# Mutating a minibinder against a metallo-beta-lactamase domain protein

Target, a metallo-beta-lactamase domain-containing protein from leotiomyceta (possibly a single domain of it): MPLQTYHHSSSIKGLSSITTLIVGAEESIMIDPPFLISDAVSVVSWVKTTTDKPLKAVFVTHHHPDHFFSANPILEAFPSAKFYAAPHVVEGINREYAAKVKY

Starting binder, 93 residues: SPEYGVDVDAFEREMVDLVANDAPPEAVADYLNRVGDAINALYDRLDDPELGLSDDDRRFIRRNIMALKPLATIVIAYYYLIPGDTRGFQEIN

In silico complex, binder last:
Amino acid sequence: MPLQTYHHSSSIKGLSSITTLIVGAEESIMIDPPFLISDAVSVVSWVKTTTDKPLKAVFVTHHHPDHFFSANPILEAFPSAKFYAAPHVVEGINREYAAKVKY
Amino acid sequence: SPEYGVDVDAFEREMVDLVANDAPPEAVADYLNRVGDAINALYDRLDDPELGLSDDDRRFIRRNIMALKPLATIVIAYYYLIPGDTRGFQEIN
Repeated sequence: MPLQTYHHSSSIKGLSSITTLIVGAEESIMIDPPFLISDAVSVVSWVKTTTDKPLKAVFVTHHHPDHFFSANPILEAFPSAKFYAAPHVVEGINREYAAKVKY
Repeated sequence: SPEYGVDVDAFEREMVDLVANDAPPEAVADYLNRVGDAINALYDRLDDPELGLSDDDRRFIRRNIMALKPLATIVIAYYYLIPGDTRGFQEIN
């Protein structure tokens, strides 16, 4: 069964980052949501116009200390979606969040 | 071979081996960790003013980042969408 792959390019202020949507037979997944909230809102609309398969996961491939992914608008719009990463990426996200709160 | 890149071909061969052998969740996590670490290291090089990067060096680094992301994407898609196996991933709070 073929997977369908779609790409969204964020705004220039969002560093023209690429969000990938992969659509399978029963569900879809997203990889690397954008950095800006406004770009995340655009991605929500883009997912809805691209597929009717439910979005079940949002993955991030890396964590960069100067940029926070804006996954919340996407996760709120697709409440069945869970947010995932590999262990080192999760550790980096949690460390940066804790450091940012304490400063 | 430019010192500012990574061995993308090795990462690709490892991805193929992971998928071909239905690698266990520990190997999937290890692979995705190493890809993410490599992407972060490449971004750190772009941000390091002491390296004196040329425009060609910057383009090369960016091409390496763009070559690594699809490798992670394929592994994620293979393990998540085909068998539904999330054991190599962690949920973010």

The target site includes a hydrophobic strand surface (I22, I29, I31, F59), a histidine-rich loop (H62, H63, H64, H67) and the stretch from K82 to I93. The binder meets it with helix 2, helix 3 and a C-terminal loop. All structures and binding outcomes here are computed rather than measured.

## Trial 1: A72→N

Problem: Binder A72, in helix 3, rests against target T61. How does asparagine compare with the starting design, the current lead?

Solution: It underperforms in silico. N72 still touches T61, but probably buries a polar amide without a hydrogen-bond partner.

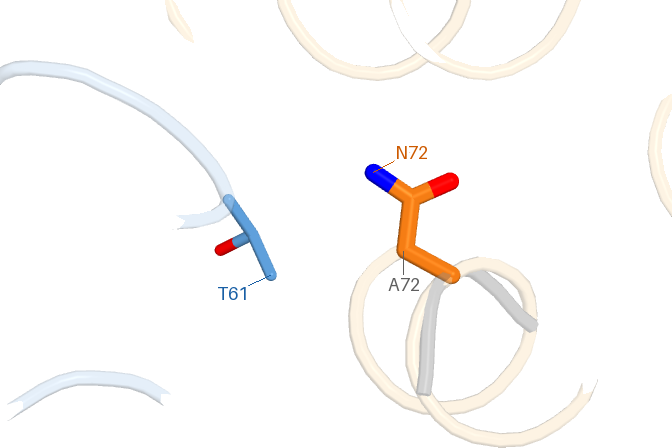
A72→N beside target T61, with the old side chain gray, the new one orange and target residues blue. Throughout, dashed lines are the polar contacts of just the one model drawn; the discussion ignores those that don't recur across predictions.

## Trial 2: L81→I

Problem: In helix 3, binder L81 packs against target L3, I22, E27 and I29. What does its isomer do?

Solution: The score is essentially unchanged. I81 loses E27 but keeps the hydrophobic partners, which likely matter more.

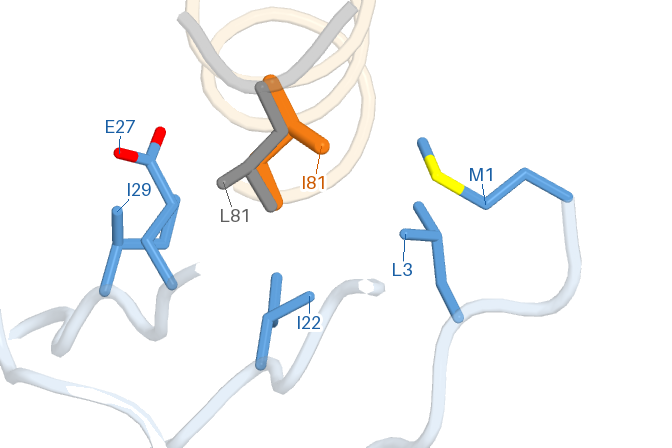
L81→I with target L3, I22, E27 and I29.

## Trial 3: Q90→M

Problem: Binder loop residue Q90 forms a backbone-to-backbone hydrogen bond with target A85 and touches P87 and V90. How does methionine fare?

Solution: It ties with the current lead. M90 gives up target V90 but retains P87 and the backbone bond, which needs no particular side chain.

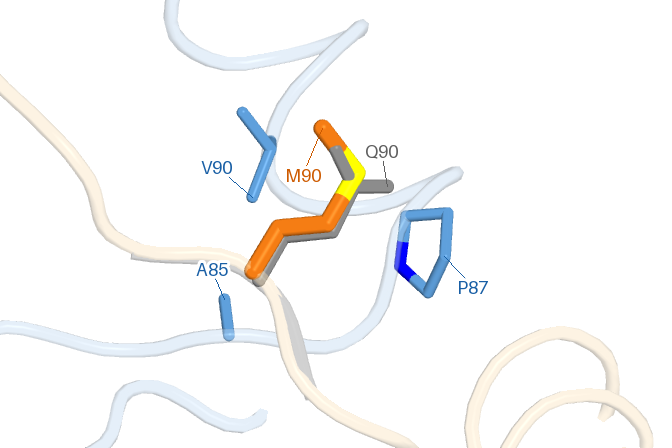
Q90→M with target A85, P87 and V90.

## Trial 4: L32→I

Problem: Binder L32, in helix 2, only grazes target A86. What follows from isoleucine here?

Solution: The mutant is far inferior by the score, and no reliable bound arrangement emerges. So slight a contact cannot explain this; branching close to the backbone may upset the binder's own packing.

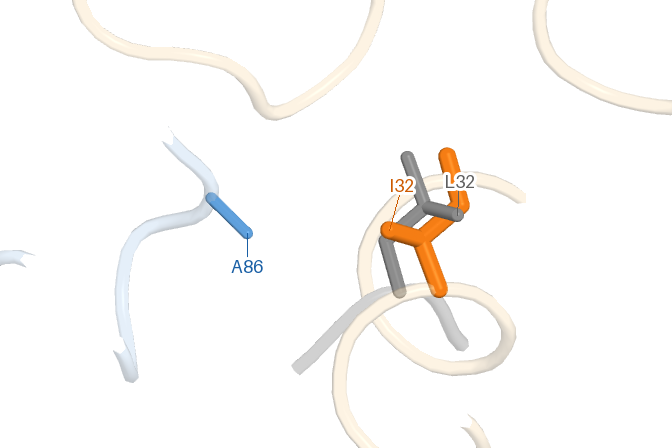
L32→I near target A86.

## Trial 5: I92→A

Problem: Binder loop residue I92 pairs its backbone with target F83 and packs on F83, Y84, A85 and I93. What happens with alanine?

Solution: The design underperforms in silico. A92 keeps its F83 interactions and touches target V90, but loses Y84, A85 and I93, while binder Q90 leaves V90. A methyl group is probably too small to fill this spot.

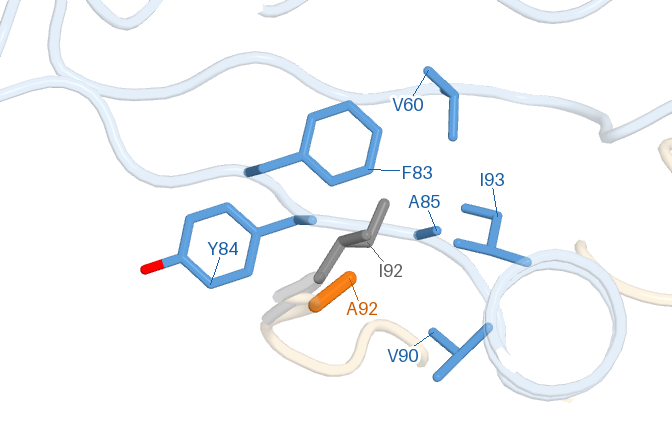
I92→A among target F83, Y84, A85, V90 and I93.

## Trial 6: N40→D

Problem: From helix 2, binder N40 hydrogen-bonds to the backbone of target H63. How does aspartate compare?

Solution: It outperforms the current lead in silico and is carried forward. D40 trades that bond for packing on target H64, and binder M66 reaches target I18. A carboxylate may suit the clustered histidines, which can donate hydrogen bonds and sometimes carry positive charge.

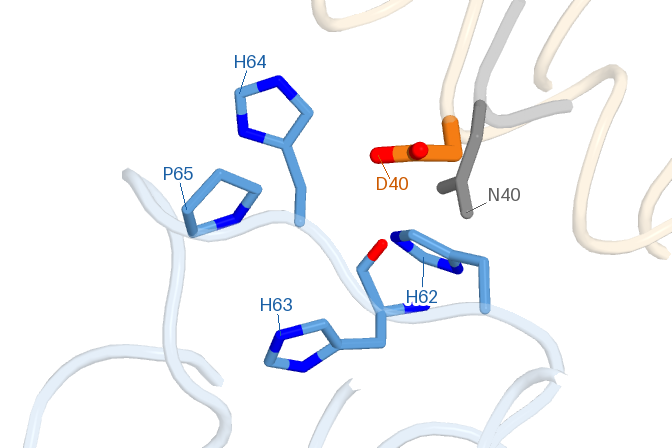
N40→D beside target H62, H63, H64 and P65.

## Trial 7: R87→S

Problem: Binder loop residue R87 has no lasting contact with the target. What is the effect of serine?

Solution: By the score, the mutant is inferior. S87 makes no stable contact either, so the interface offers no explanation.

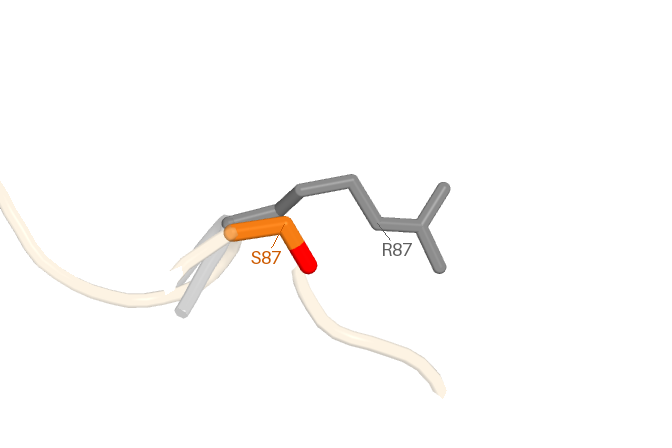
R87→S, with no target residue close enough to draw.

## Trial 8: A41→S

Problem: Binder A41, in helix 2, does not consistently touch the target. What does adding a hydroxyl do?

Solution: The mutation underperforms in silico. S41 also stays clear of the target, yet binder D47 loses target H67 and binder M66 loses target I18. Serine favors helices less than alanine does and may loosen this one.

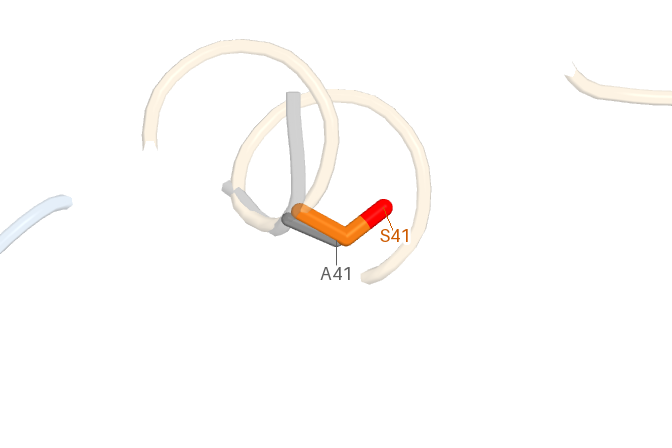
A41→S, with no target residue within drawing range.

## Trial 9: I39→Y

Problem: Binder I39, in helix 2, leans on target H62. How does tyrosine fare?

Solution: It underperforms by a wide margin in silico. Y39 still meets H62, but binder Y43, E91 and I92 lose target H67, K82 and I93, respectively, while new contacts form with target I18 and Y84. The bulky ring may shift the whole binder.

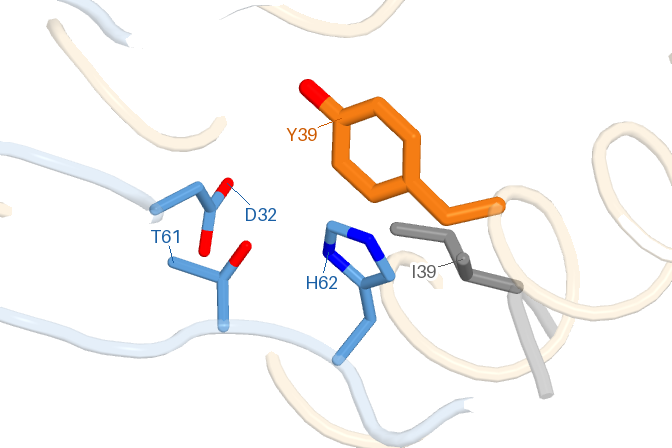
I39→Y with target D32, T61 and H62.

## Trial 10: K69→L

Problem: In helix 3, binder K69 forms a salt bridge with target D32. What does leucine bring?

Solution: The result is far inferior by the score. L69 packs on target I18, and binder Y43 moves from target H67 toward L15 and S17. The added packing apparently cannot make up for depriving D32 of its charged partner.

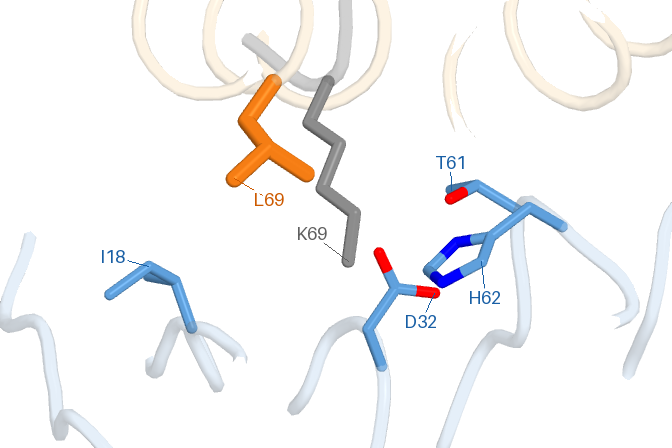
K69→L with target I18, D32, T61 and H62.

## Trial 11: D37→H

Problem: Binder D37, in helix 2, hydrogen-bonds to target H88. How does histidine compare?

Solution: In silico, it heavily underperforms. H37 merely packs against H88. Binder N33 bonds to H88 differently, losing its backbone link, and binder A29 leaves target P87. A compact, negative acceptor seems to hold this end of the helix better than a ring does.

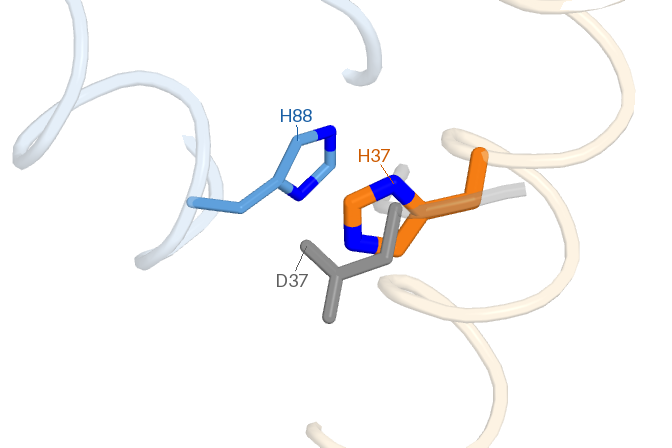
D37→H beside target H88.

## Trial 12: P83→K

Problem: Binder P83, at the end of helix 3, makes no steady contact with the target. What happens with lysine?

Solution: The mutant is superior by the score and becomes the current lead. K83 has no steady partner either, but binder I82 now packs on target L3, and binder D40 swaps H64 for a hydrogen bond to target H63's backbone. Removing proline's constraint may let the helix end settle against the target.

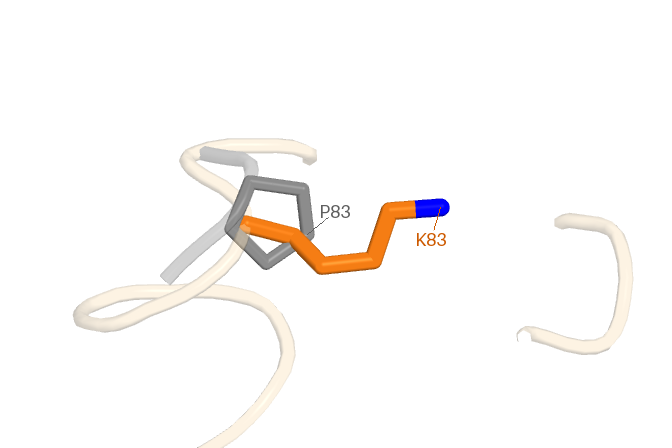
P83→K, with no target residue near enough to show.

## Trial 13: G88→A

Problem: Binder loop residue G88 just brushes target P87. What does a methyl group change?

Solution: The design stays about level in silico. A88 only skims target A86 and P87, so the methyl probably adds little. Binder I92 gains target V60, while binder Q90 loses target V90.

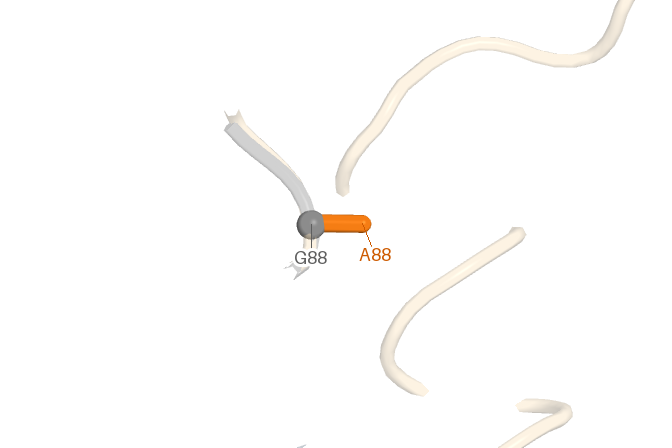
G88→A, with no target residue close enough to draw.

## Trial 14: F89→Y

Problem: Binder loop residue F89 packs on target F59 and Y84. How does tyrosine perform?

Solution: It is inferior by the score. Y89 keeps the same partners, so the contacts leave the cause open; its hydroxyl may be costly to bury among these aromatic rings.

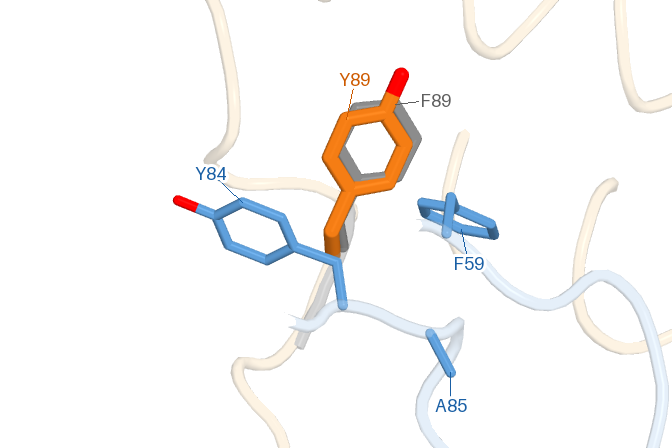
F89→Y with target F59, Y84 and A85.

## Trial 15: N64→Q

Problem: Binder N64, in helix 3, has no regular target partner. What does a longer amide do?

Solution: Little changes by the score. Q64 also lacks a partner, as might be expected of a conservative swap outside the interface.

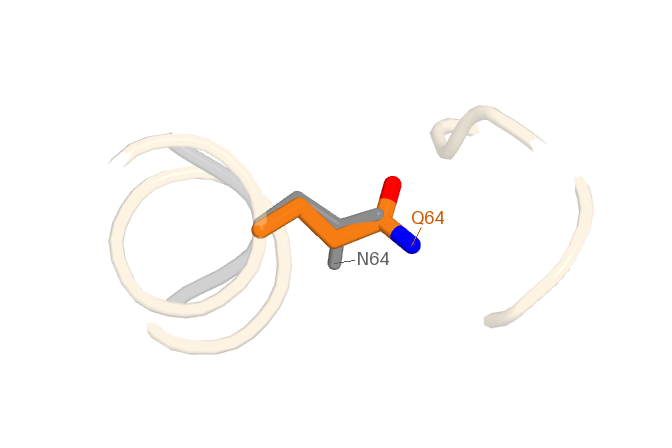
N64→Q, with no target residue within drawing range.

## Trial 16: Q90→R

Problem: In the current lead, binder Q90 bonds to target A85 through the backbone and touches target V90. How does arginine fare?

Solution: It roughly matches the current lead in silico. R90 keeps both and adds target P87. With methionine also neutral, the backbone bond probably counts for more than the side chain.

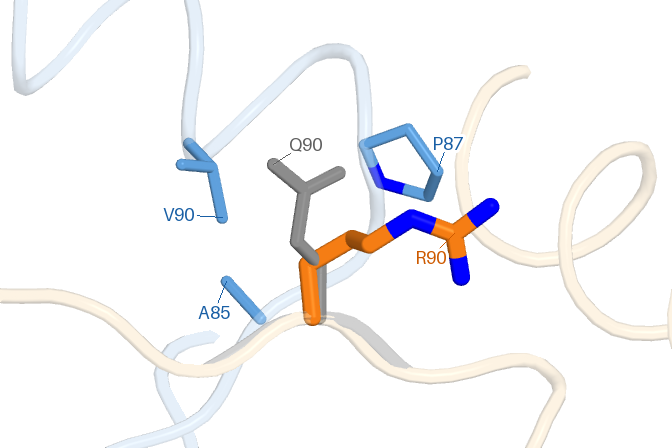
Q90→R with target A85, P87 and V90.

## Trial 17: A29→K

Problem: Binder A29, in helix 2, sits against target P87. What is the effect of lysine?

Solution: The score barely moves. K29 retains P87, and binder D37 adds packing on target H88. At this edge of the interface, the charged tip can probably stay in water.

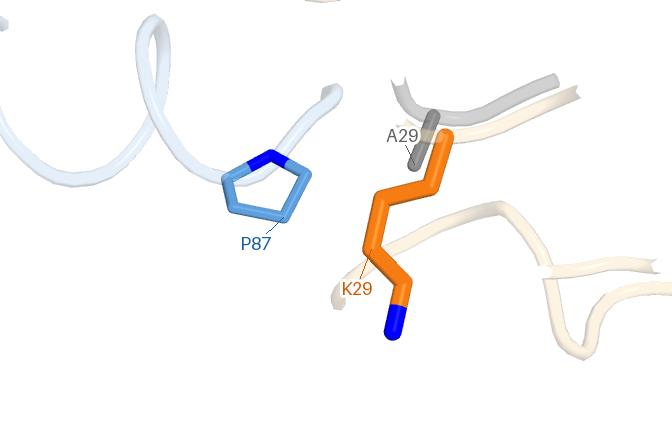
A29→K beside target P87.

## Trial 18: Y80→W

Problem: Binder Y80, in helix 3, covers target I29, A57 and F59. How does tryptophan compare?

Solution: The two are about even in silico, and the current lead stands. W80 keeps those partners, adds target K56 and Y84, and hydrogen-bonds to E27; binder D47 bonds to target H64. However, binder F89 loses Y84 and binder D40 loses its H63 bond, so gains and losses may cancel.

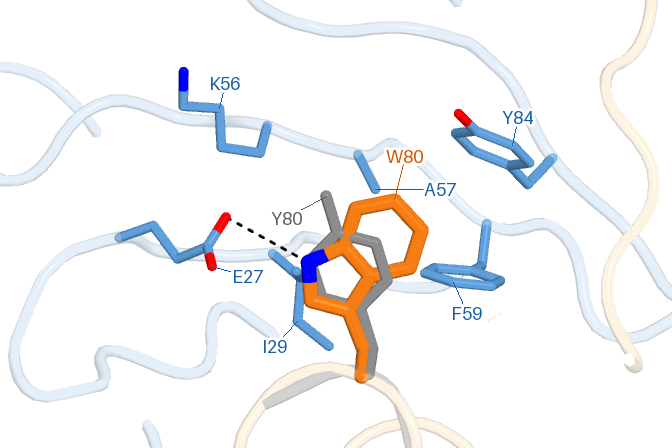
Y80→W with target E27, I29, K56, A57, F59 and Y84.

## The final design

The best design carries N40→D and P83→K. It far outperforms the starting binder in silico, and its interface is predicted with confidence.

Final binder: SPEYGVDVDAFEREMVDLVANDAPPEAVADYLNRVGDAIDALYDRLDDPELGLSDDDRRFIRRNIMALKPLATIVIAYYYLIKGDTRGFQEIN

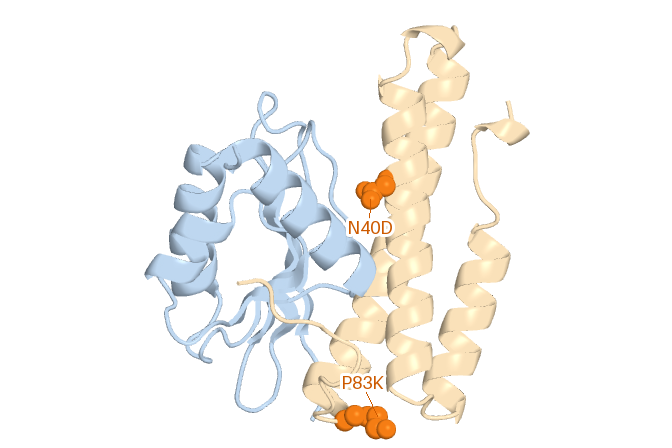
The final complex, with the target pale blue, the binder pale orange and the side chains that differ from the start as orange spheres.

## What this target wants

Along helix 2, the predictions favor aspartates at binder positions 37 and 40, facing target H88 and H63, and isoleucine over tyrosine at 39, against H62. In helix 3, they favor K69 opposite target D32, a small A72 against T61, a large aromatic at 80 and an aliphatic residue at 81 on the hydrophobic strands. Lysine is preferred to proline at 83.

In the binder's terminal loop, the modelled interface relies on F89 against target F59 and Y84, a bulky hydrophobe at 92, and backbone bonds from positions 90 and 92. Binder positions 29, 64, 88 and 90 tolerate the substitutions tried.

The predictions argue against breaking the salt bridge, placing rings at 37 or 39, adding polar groups at 72 or 89, and shrinking 92. They also favor keeping binder L32, A41 and R87, which matter despite having little or no contact with the target.